The target is Putative Immunity protein 63 from Marinoscillum.

Target sequence: MTIEEVQNEMRRMAQLIGAKSDQLPTVCRLQGGGRPNINISDDGLLSYEAYERGLQVFCYTFTDLEELMYHTFQHVVPAMASAHAMEMDPSGQDFHKHFLIKKIELMSRIKPEWGQRVEDEYNQAPY

Starting nanobody: DVQLQESGGGLVQAGGSLRLSCAASGSIRYYYDMGWWRQAPGKEREFVARISNGGDTKLADSVKGRFTISIDSAENTLALQMNRLKPEDTAVYYCFAVATNFYWGQGTQVTVSS

Backbone model:
């Protein structure tokens, strides 16, 4: 699995939802400051990681590009869904409903199965 | 997962003030929005206030001019300053946060006596 393969797949998926490059993690270009970075180890292990002031904030590992991409967009999509929910509900009363619906819709644009996966996860822990 | 813990509720006379706090388990600078809901007895939860990580705020019309929402980055907390409290502000107040999902805490009781 090459850097270019990961970048191309991530860009393809980002275009489906209108996500901009600054909303995406870097790929094998750790910047620090809490910005997520995807790393590819020599043996092909994928990680989704962030560092701040030289300290690890988080690190998740994957052996499968699809699972890495699902995790990546579960971190990208909420910002877009939040912005949409603010526009749709100026009162704020139904913000959480608009947020969830938009999150499912955006993930469904990438893959219908991902929209269903988000909905299933919500239904198991709706609170 | 995000864990949220509210504090600062209590009994106060009408016209008085309270300050609610919400402690978050993760660094709040990574959240997209934080805010407050409230639920009065026999009513549905209603929105009170929200602040984005960019500093933009939104308050419910019923509390504009009386409530102020803010973030304390040093303490990693969200605050709600409630001034000129009225009996109709009596409710359980819930902190919420928007990150990968929508999260809220267990709530803190605010009771405003006439």
């Amino acid at each position: 699995m090459t850097i270019e393969e990961v970048q191309n797949e991530m860009r393809r998926m980002a275009q489906l939802i209108g996500a901009k490059s600054d909303q995406l993690p870097t790929v094998c270009r750790l910047q620090g400051g809490g910005r997520p970075n995807i790393n590819i180890s020599d043996d092909g292990l994928l990680s989704y990681e962030a560092y701040e002031r030289g300290l690890q904030v988080f690190c998740y590992t994957f052996t499968d590009l699809e699972e890495l991409m699902y995790h990546t967009f579960q971190h990208v999509v909420p910002a877009m869904a939040s912005a949409h929910a603010m526009e749709m509900d100026p009162s704020g009363q139904d913000f959480h409903k608009h947020f969830l619906i938009k999150k499912i819709e955006l993930m469904s644009r990438i893959k219908p199965e991902w929209g269903q996966r988000v909905e299933d996860e919500y239904n198991q822990a709706p609170y | 997962d995000v864990q949220l813990q509210e504090s600062g509720g209590g009994l106060v006379q009408a016209g008085g003030s309270l300050r609610l706090s919400c402690a978050a388990s993760g660094s709040i600078r990574y959240y997209y929005d934080m805010g407050w809901w409230r639920q009065a007895p026999g009513k549905e939860r209603e929105f009170v206030a929200r602040i984005s990580n960019g500093g933009d705020t939104k308050l419910a019309d019923s509390v504009k001019g009386r409530f102020t929402i803010s973030i304390d980055s040093a303490e990693n907390t969200l605050a709600l300053q409630m001034n000129r409290l009225k009996p109709e502000d009596t409710a359980v107040y819930y902190c919420f946060a928007v990150a990968t999902n929508f999260y809220w805490g267990q709530g803190t009781q605010v009771t405003v006596s006439s």

All structures and binding changes here are computed predictions, not measurements.

How well does the nanobody bind after A99L and F102N, both in its CDR3 loop? Probably far less well, so the starting design remains the current lead. Binder A99 only grazes the target, but F102 nestles against the target's aromatic F95, H96 and F99. The variant cannot be placed reliably on the target. Trading that ring for a small polar amide is a plausible cause, though the two substitutions are not tested apart.

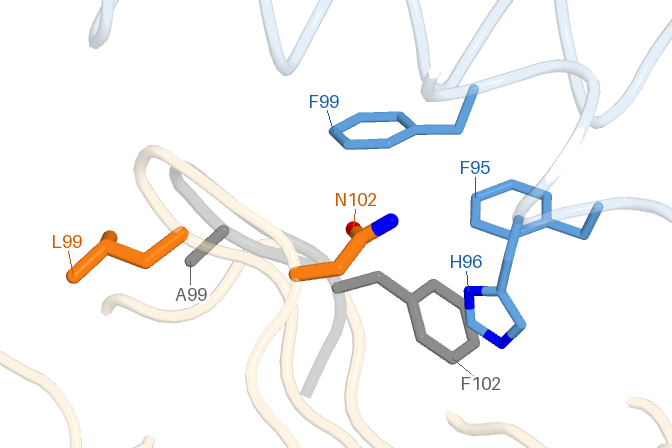
F102N and A99L near target F95, H96 and F99, with old side chains in gray, new ones in orange and target residues in blue. Only one of the repeated predictions is pictured each time, with dashes for its possible hydrogen bonds; the text counts only contacts that most of the models share.

Is D33W, in CDR1, worth making? Probably not: binding is predicted to fall, and the substitution is dropped. Binder D33 hydrogen-bonds to target S82. Tryptophan also makes that bond and adds packing on target M86, while binder Y30 picks up target F58. These gains do not explain the loss, though such a bulky ring may be hard to accommodate here.

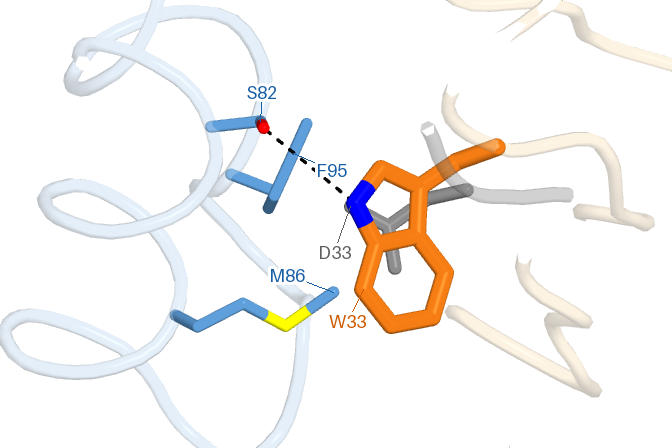
D33W beside target S82, M86 and F95.

Does binding go down with V98L and F102V in CDR3? Yes, it is predicted to, so neither is kept. Both original side chains lie against target F95 and F99, and binder F102 also meets target H96. The variant has no dependable bound structure. Both replacements are still hydrophobic, which suggests that this patch cares about shape as well as greasiness.

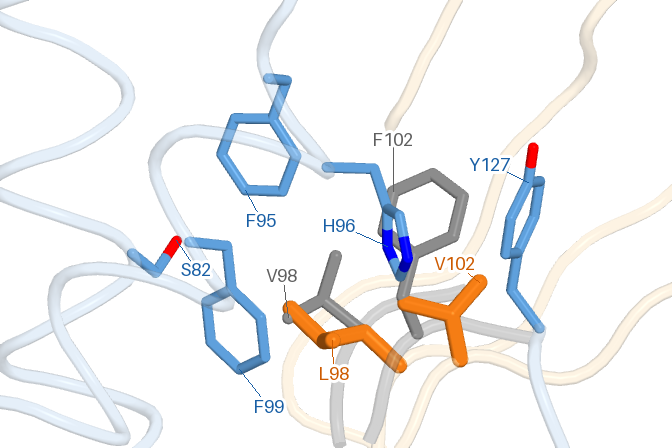
F102V and V98L with target F95, H96, F99 and Y127.

Is the CDR3 pair V98A and A99K enhancing, neutral or detrimental? Detrimental to predicted affinity, and the current lead stands. Alanine trims the valine that rests on target F95 and F99, while lysine puts a charge near the target's nonpolar P78 and F99. Either could hurt, but the new binding position is too uncertain to tell.

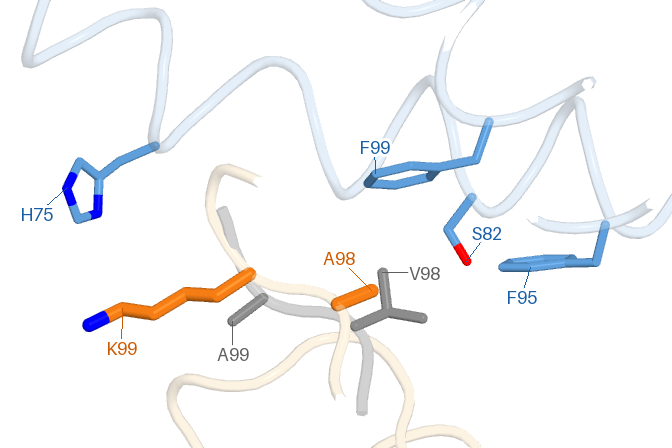
V98A and A99K near target H75, S82, F95 and F99.

Do Y32N in CDR1 and N101D in CDR3 strengthen binding? No, predicted binding stays about the same, and the pair is set aside. Binder N32 keeps tyrosine's bond to the target H75 backbone and its contact with A79, but loses P78. Binder D101 gives up a hydrogen bond to target K103 and rests on target Y127.

The whole nanobody also shifts. Its Y30 trades a bond to target E52 for one to H75 and packing on F58 and Y60, while its D33 and W37 let go of target S82 and H96, respectively. The gains and losses may roughly cancel.

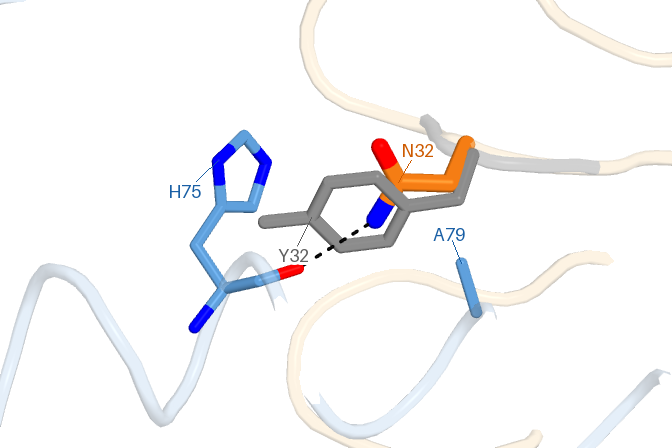
Y32N by target H75 and A79, with the old binder laid onto the new pose.

How does the binder fare with T100I and N101P in CDR3? Predicted binding is much weaker, so both are discarded. Binder T100 leans on target H75, and both its backbone and neighboring N101 hydrogen-bond to target K103. No convincing complex emerges for the variant. Proline lacks a polar side chain and restricts the backbone, so it may distort the loop, although isoleucine could share the blame.

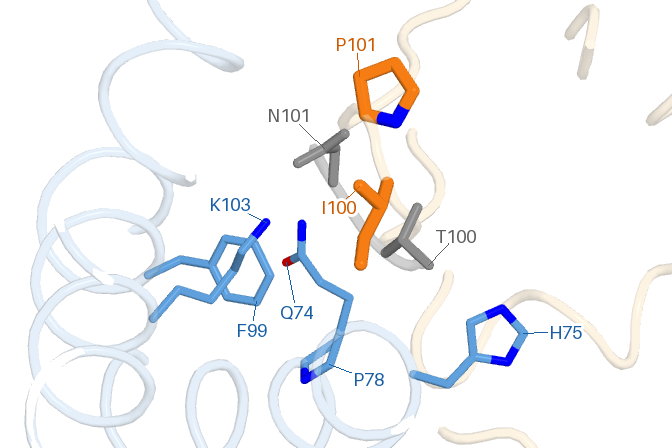
T100I and N101P near target H75, F99 and K103.

Is it worth combining R29H and Y30L in CDR1 with F102T in CDR3? Probably not: a large drop is predicted, and the current lead is unchanged. Target E52 originally forms a salt bridge with binder R29 and a hydrogen bond with binder Y30. Histidine is mostly uncharged, leucine's side chain cannot hydrogen-bond, and threonine offers no ring to target F95, H96 and F99. With no trustworthy structure for the variant, these possible costs cannot be separated.

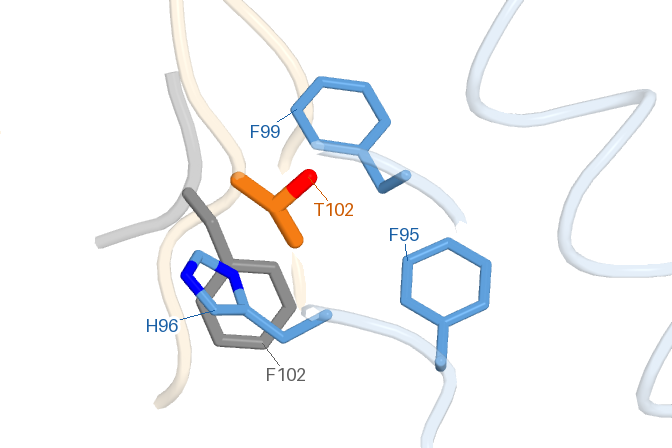
F102T facing target F95, H96 and F99.

Does binding fall after K58Q in CDR2 and T100F in CDR3? No, it is predicted to stay roughly level, and neither is adopted. Binder Q58 bonds to the backbone of target D89 as well as P90, but loses lysine's packing on P90 and S91. Binder F100 retains threonine's contacts and adds target Q74. Meanwhile, target F95 gains binder R50 as a partner and loses V98. Position 100 seems to tolerate a ring, perhaps because its bond to target K103 uses the backbone.

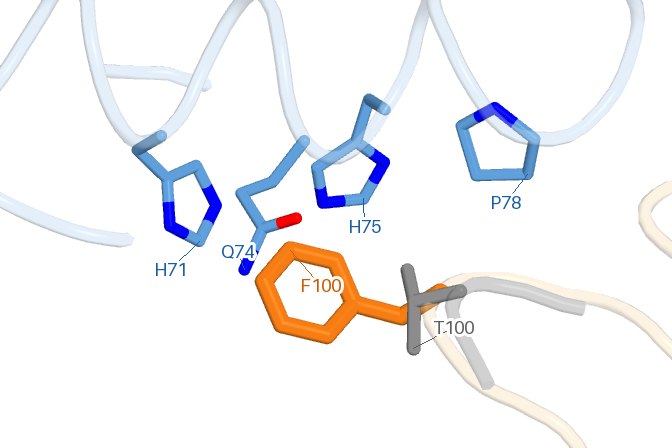
T100F alongside target H71, Q74, H75 and P78.

Do the CDR2 substitutions R50M and K58N help, hurt or make no difference? They hurt predicted binding and are left behind. Binder M50 keeps target M86 and adds F95, and binder Y30 gains target F58. However, binder N58 leaves target P90 and S91 for M86, and framework R45 loses its backbone bond to target Q93. Loosening the hold on that target loop may outweigh the new packing.

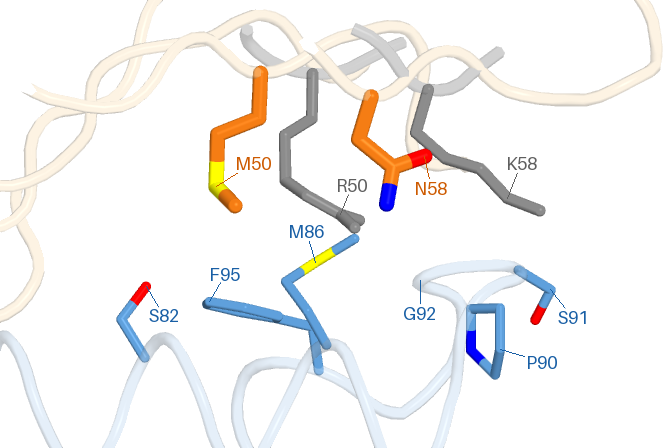
R50M and K58N with target M86, P90, S91 and F95.

Do T100L and N101L tighten binding? No, it is predicted to weaken sharply, so the starting design still leads. The variant finds no reliable placement. Leucine at this CDR3 site cannot reproduce the side-chain bond from binder N101 to target K103. Since position 100 has already tolerated phenylalanine, lost polarity at 101 is the likelier problem, though this step does not isolate it.

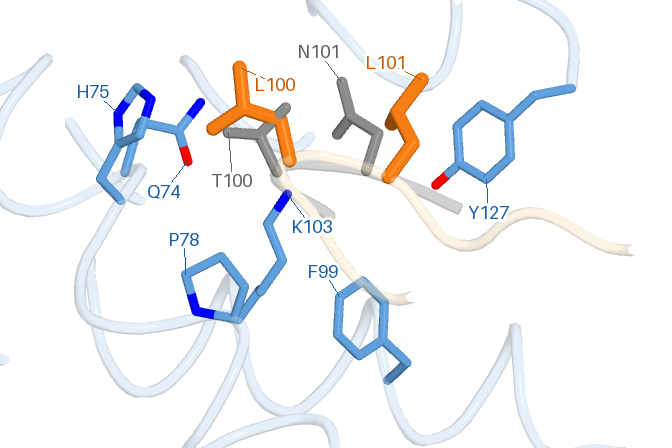
T100L and N101L near target H75, K103 and Y127.

How well does the nanobody bind with A99F alone? Better than before, by prediction, and this becomes the current lead. The CDR3 alanine only brushes target P78 and the target's own F99. The new ring does likewise and lightly reaches target H75. Such faint contacts hardly explain the gain, but the ring may fill spare space or steady the loop.

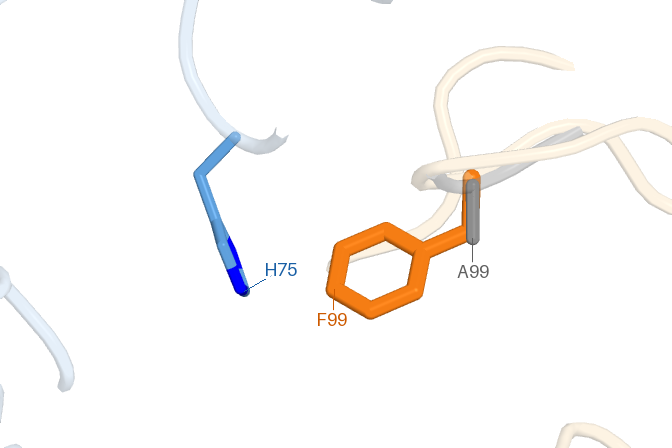
A99F next to target H75.

Are Y30H and Y32H in CDR1 worth adding? Probably, yes: a gain is predicted, and both join the current lead. Binder H30 preserves the packing on target G34 and the hydrogen bond to E52. Binder H32 stays against target P78 and A79 but loses the bond to the H75 backbone, while framework W104 gains target P126. Smaller polar rings may fit more comfortably, though the contacts give no clear reason.

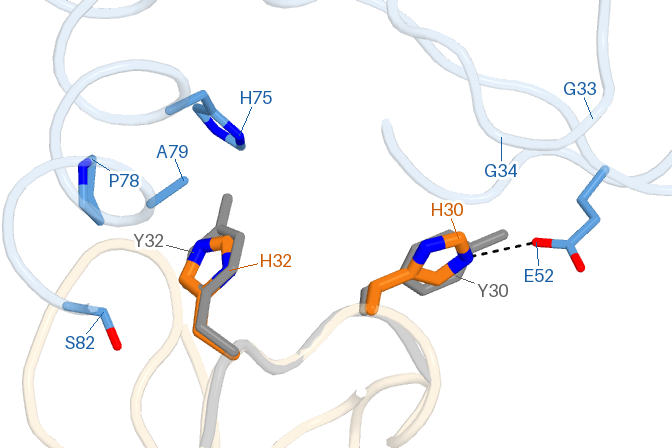
Y32H and Y30H with target G34, E52, H75, P78 and A79.

Does N101M in CDR3 lower binding? Yes, a decline is predicted, so asparagine stays. Methionine exchanges the hydrogen bond to target K103 for packing on target Y122, and binder F102 loses contact with target F99. Together with the earlier aspartate, proline and leucine variants, this suggests that position 101 prefers a short polar side chain.

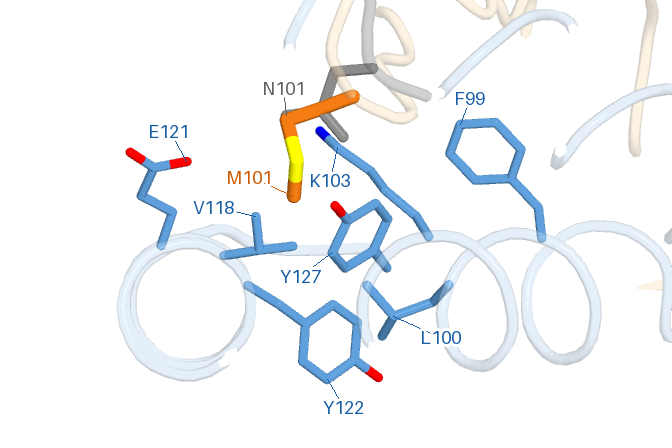
N101M among target F99, K103, Y122 and Y127.

Are D33N in CDR1 and D56I in CDR2 favorable, neutral or harmful? Favorable for predicted affinity, and both carry forward. Binder N33 keeps the bond to target S82 and adds packing on F95. Binder D56 has no consistent partner, whereas I56 settles on target M86, as does binder S52. The contact between binder W104 and target P126 disappears. Shedding negative charge beside a hydrophobic patch may be what helps, but neither substitution can claim sole credit.

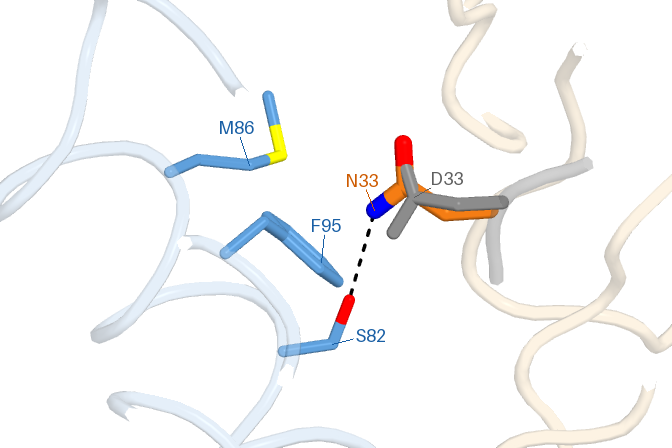
D33N beside target S82, M86 and F95.

Does N33W strengthen binding? No, it is predicted to weaken it, and the current lead keeps N33. Tryptophan lies against target M86 and F95 but loses the S82 bond, and binder S52 and I56 both come away from target M86. This echoes D33W, suggesting that a large ring crowds this CDR1 site.

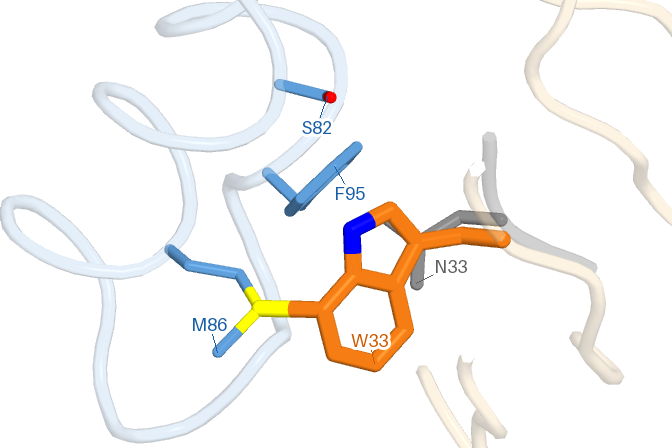
N33W beside target S82, M86 and F95.

How does binding look after H30Q and Y31L in CDR1, plus K58L in CDR2? It is predicted to improve, and all three are kept. Binder Q30 still bonds to target E52, now also bonds to the G34 backbone, and lies against V57 and F58. Position 31 has no steady target contact before or after. Binder L58 merely skims target D89 through G92, where lysine rested on S91. Elsewhere, binder R29 gains packing on target E52, and binder R50 on target M86. Glutamine's flexible reach is an appealing explanation, but it is not tested alone.

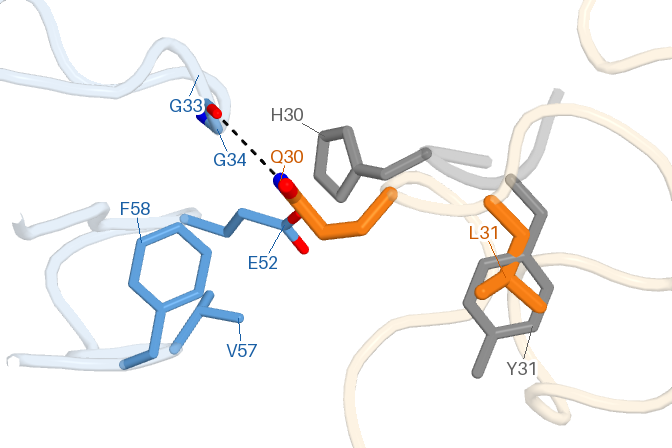
H30Q and Y31L near target G34, E52, V57 and F58.

That design is the best overall, with a confidently modelled interface and far better predicted binding than the start. It carries Y30Q, Y31L, Y32H, D33N, D56I, K58L and A99F.

Final nanobody: DVQLQESGGGLVQAGGSLRLSCAASGSIRQLHNMGWWRQAPGKEREFVARISNGGITLLADSVKGRFTISIDSAENTLALQMNRLKPEDTAVYYCFAVFTNFYWGQGTQVTVSS

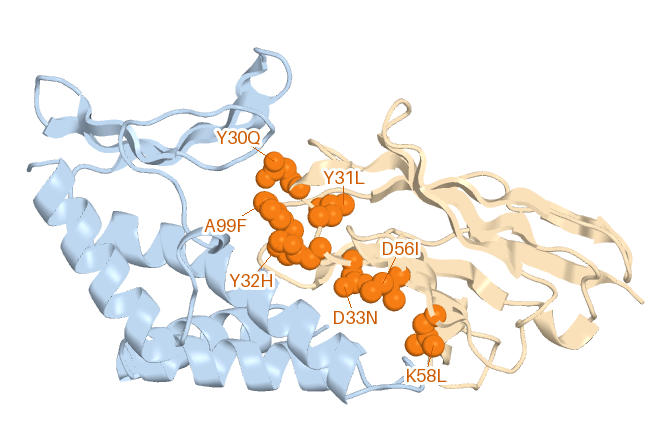
The final complex, with the target in pale blue, the binder in pale orange and side chains that differ from the start as orange spheres.

So what does this target want? The predictions favor a hydrophobic center, with binder V98 and aromatic F102 against the target's F95, H96 and F99 patch, and a phenylalanine at binder 99 beside target H75. Binder R50, S52 and hydrophobic I56 gather around target M86. The framework contributes too, with W37, R45 and F47 at target Q93 and W104 on target Y127.

Around that center, the predictions favor polar partners: a hydrogen-bond donor such as glutamine at binder 30 for target E52, and compact asparagines at 33 for target S82 and at 101 for target K103. They argue against tryptophan at 33 and nonpolar residues at 101. On the less direct evidence of combined substitutions, they also discourage resizing binder V98 or taking the ring from F102.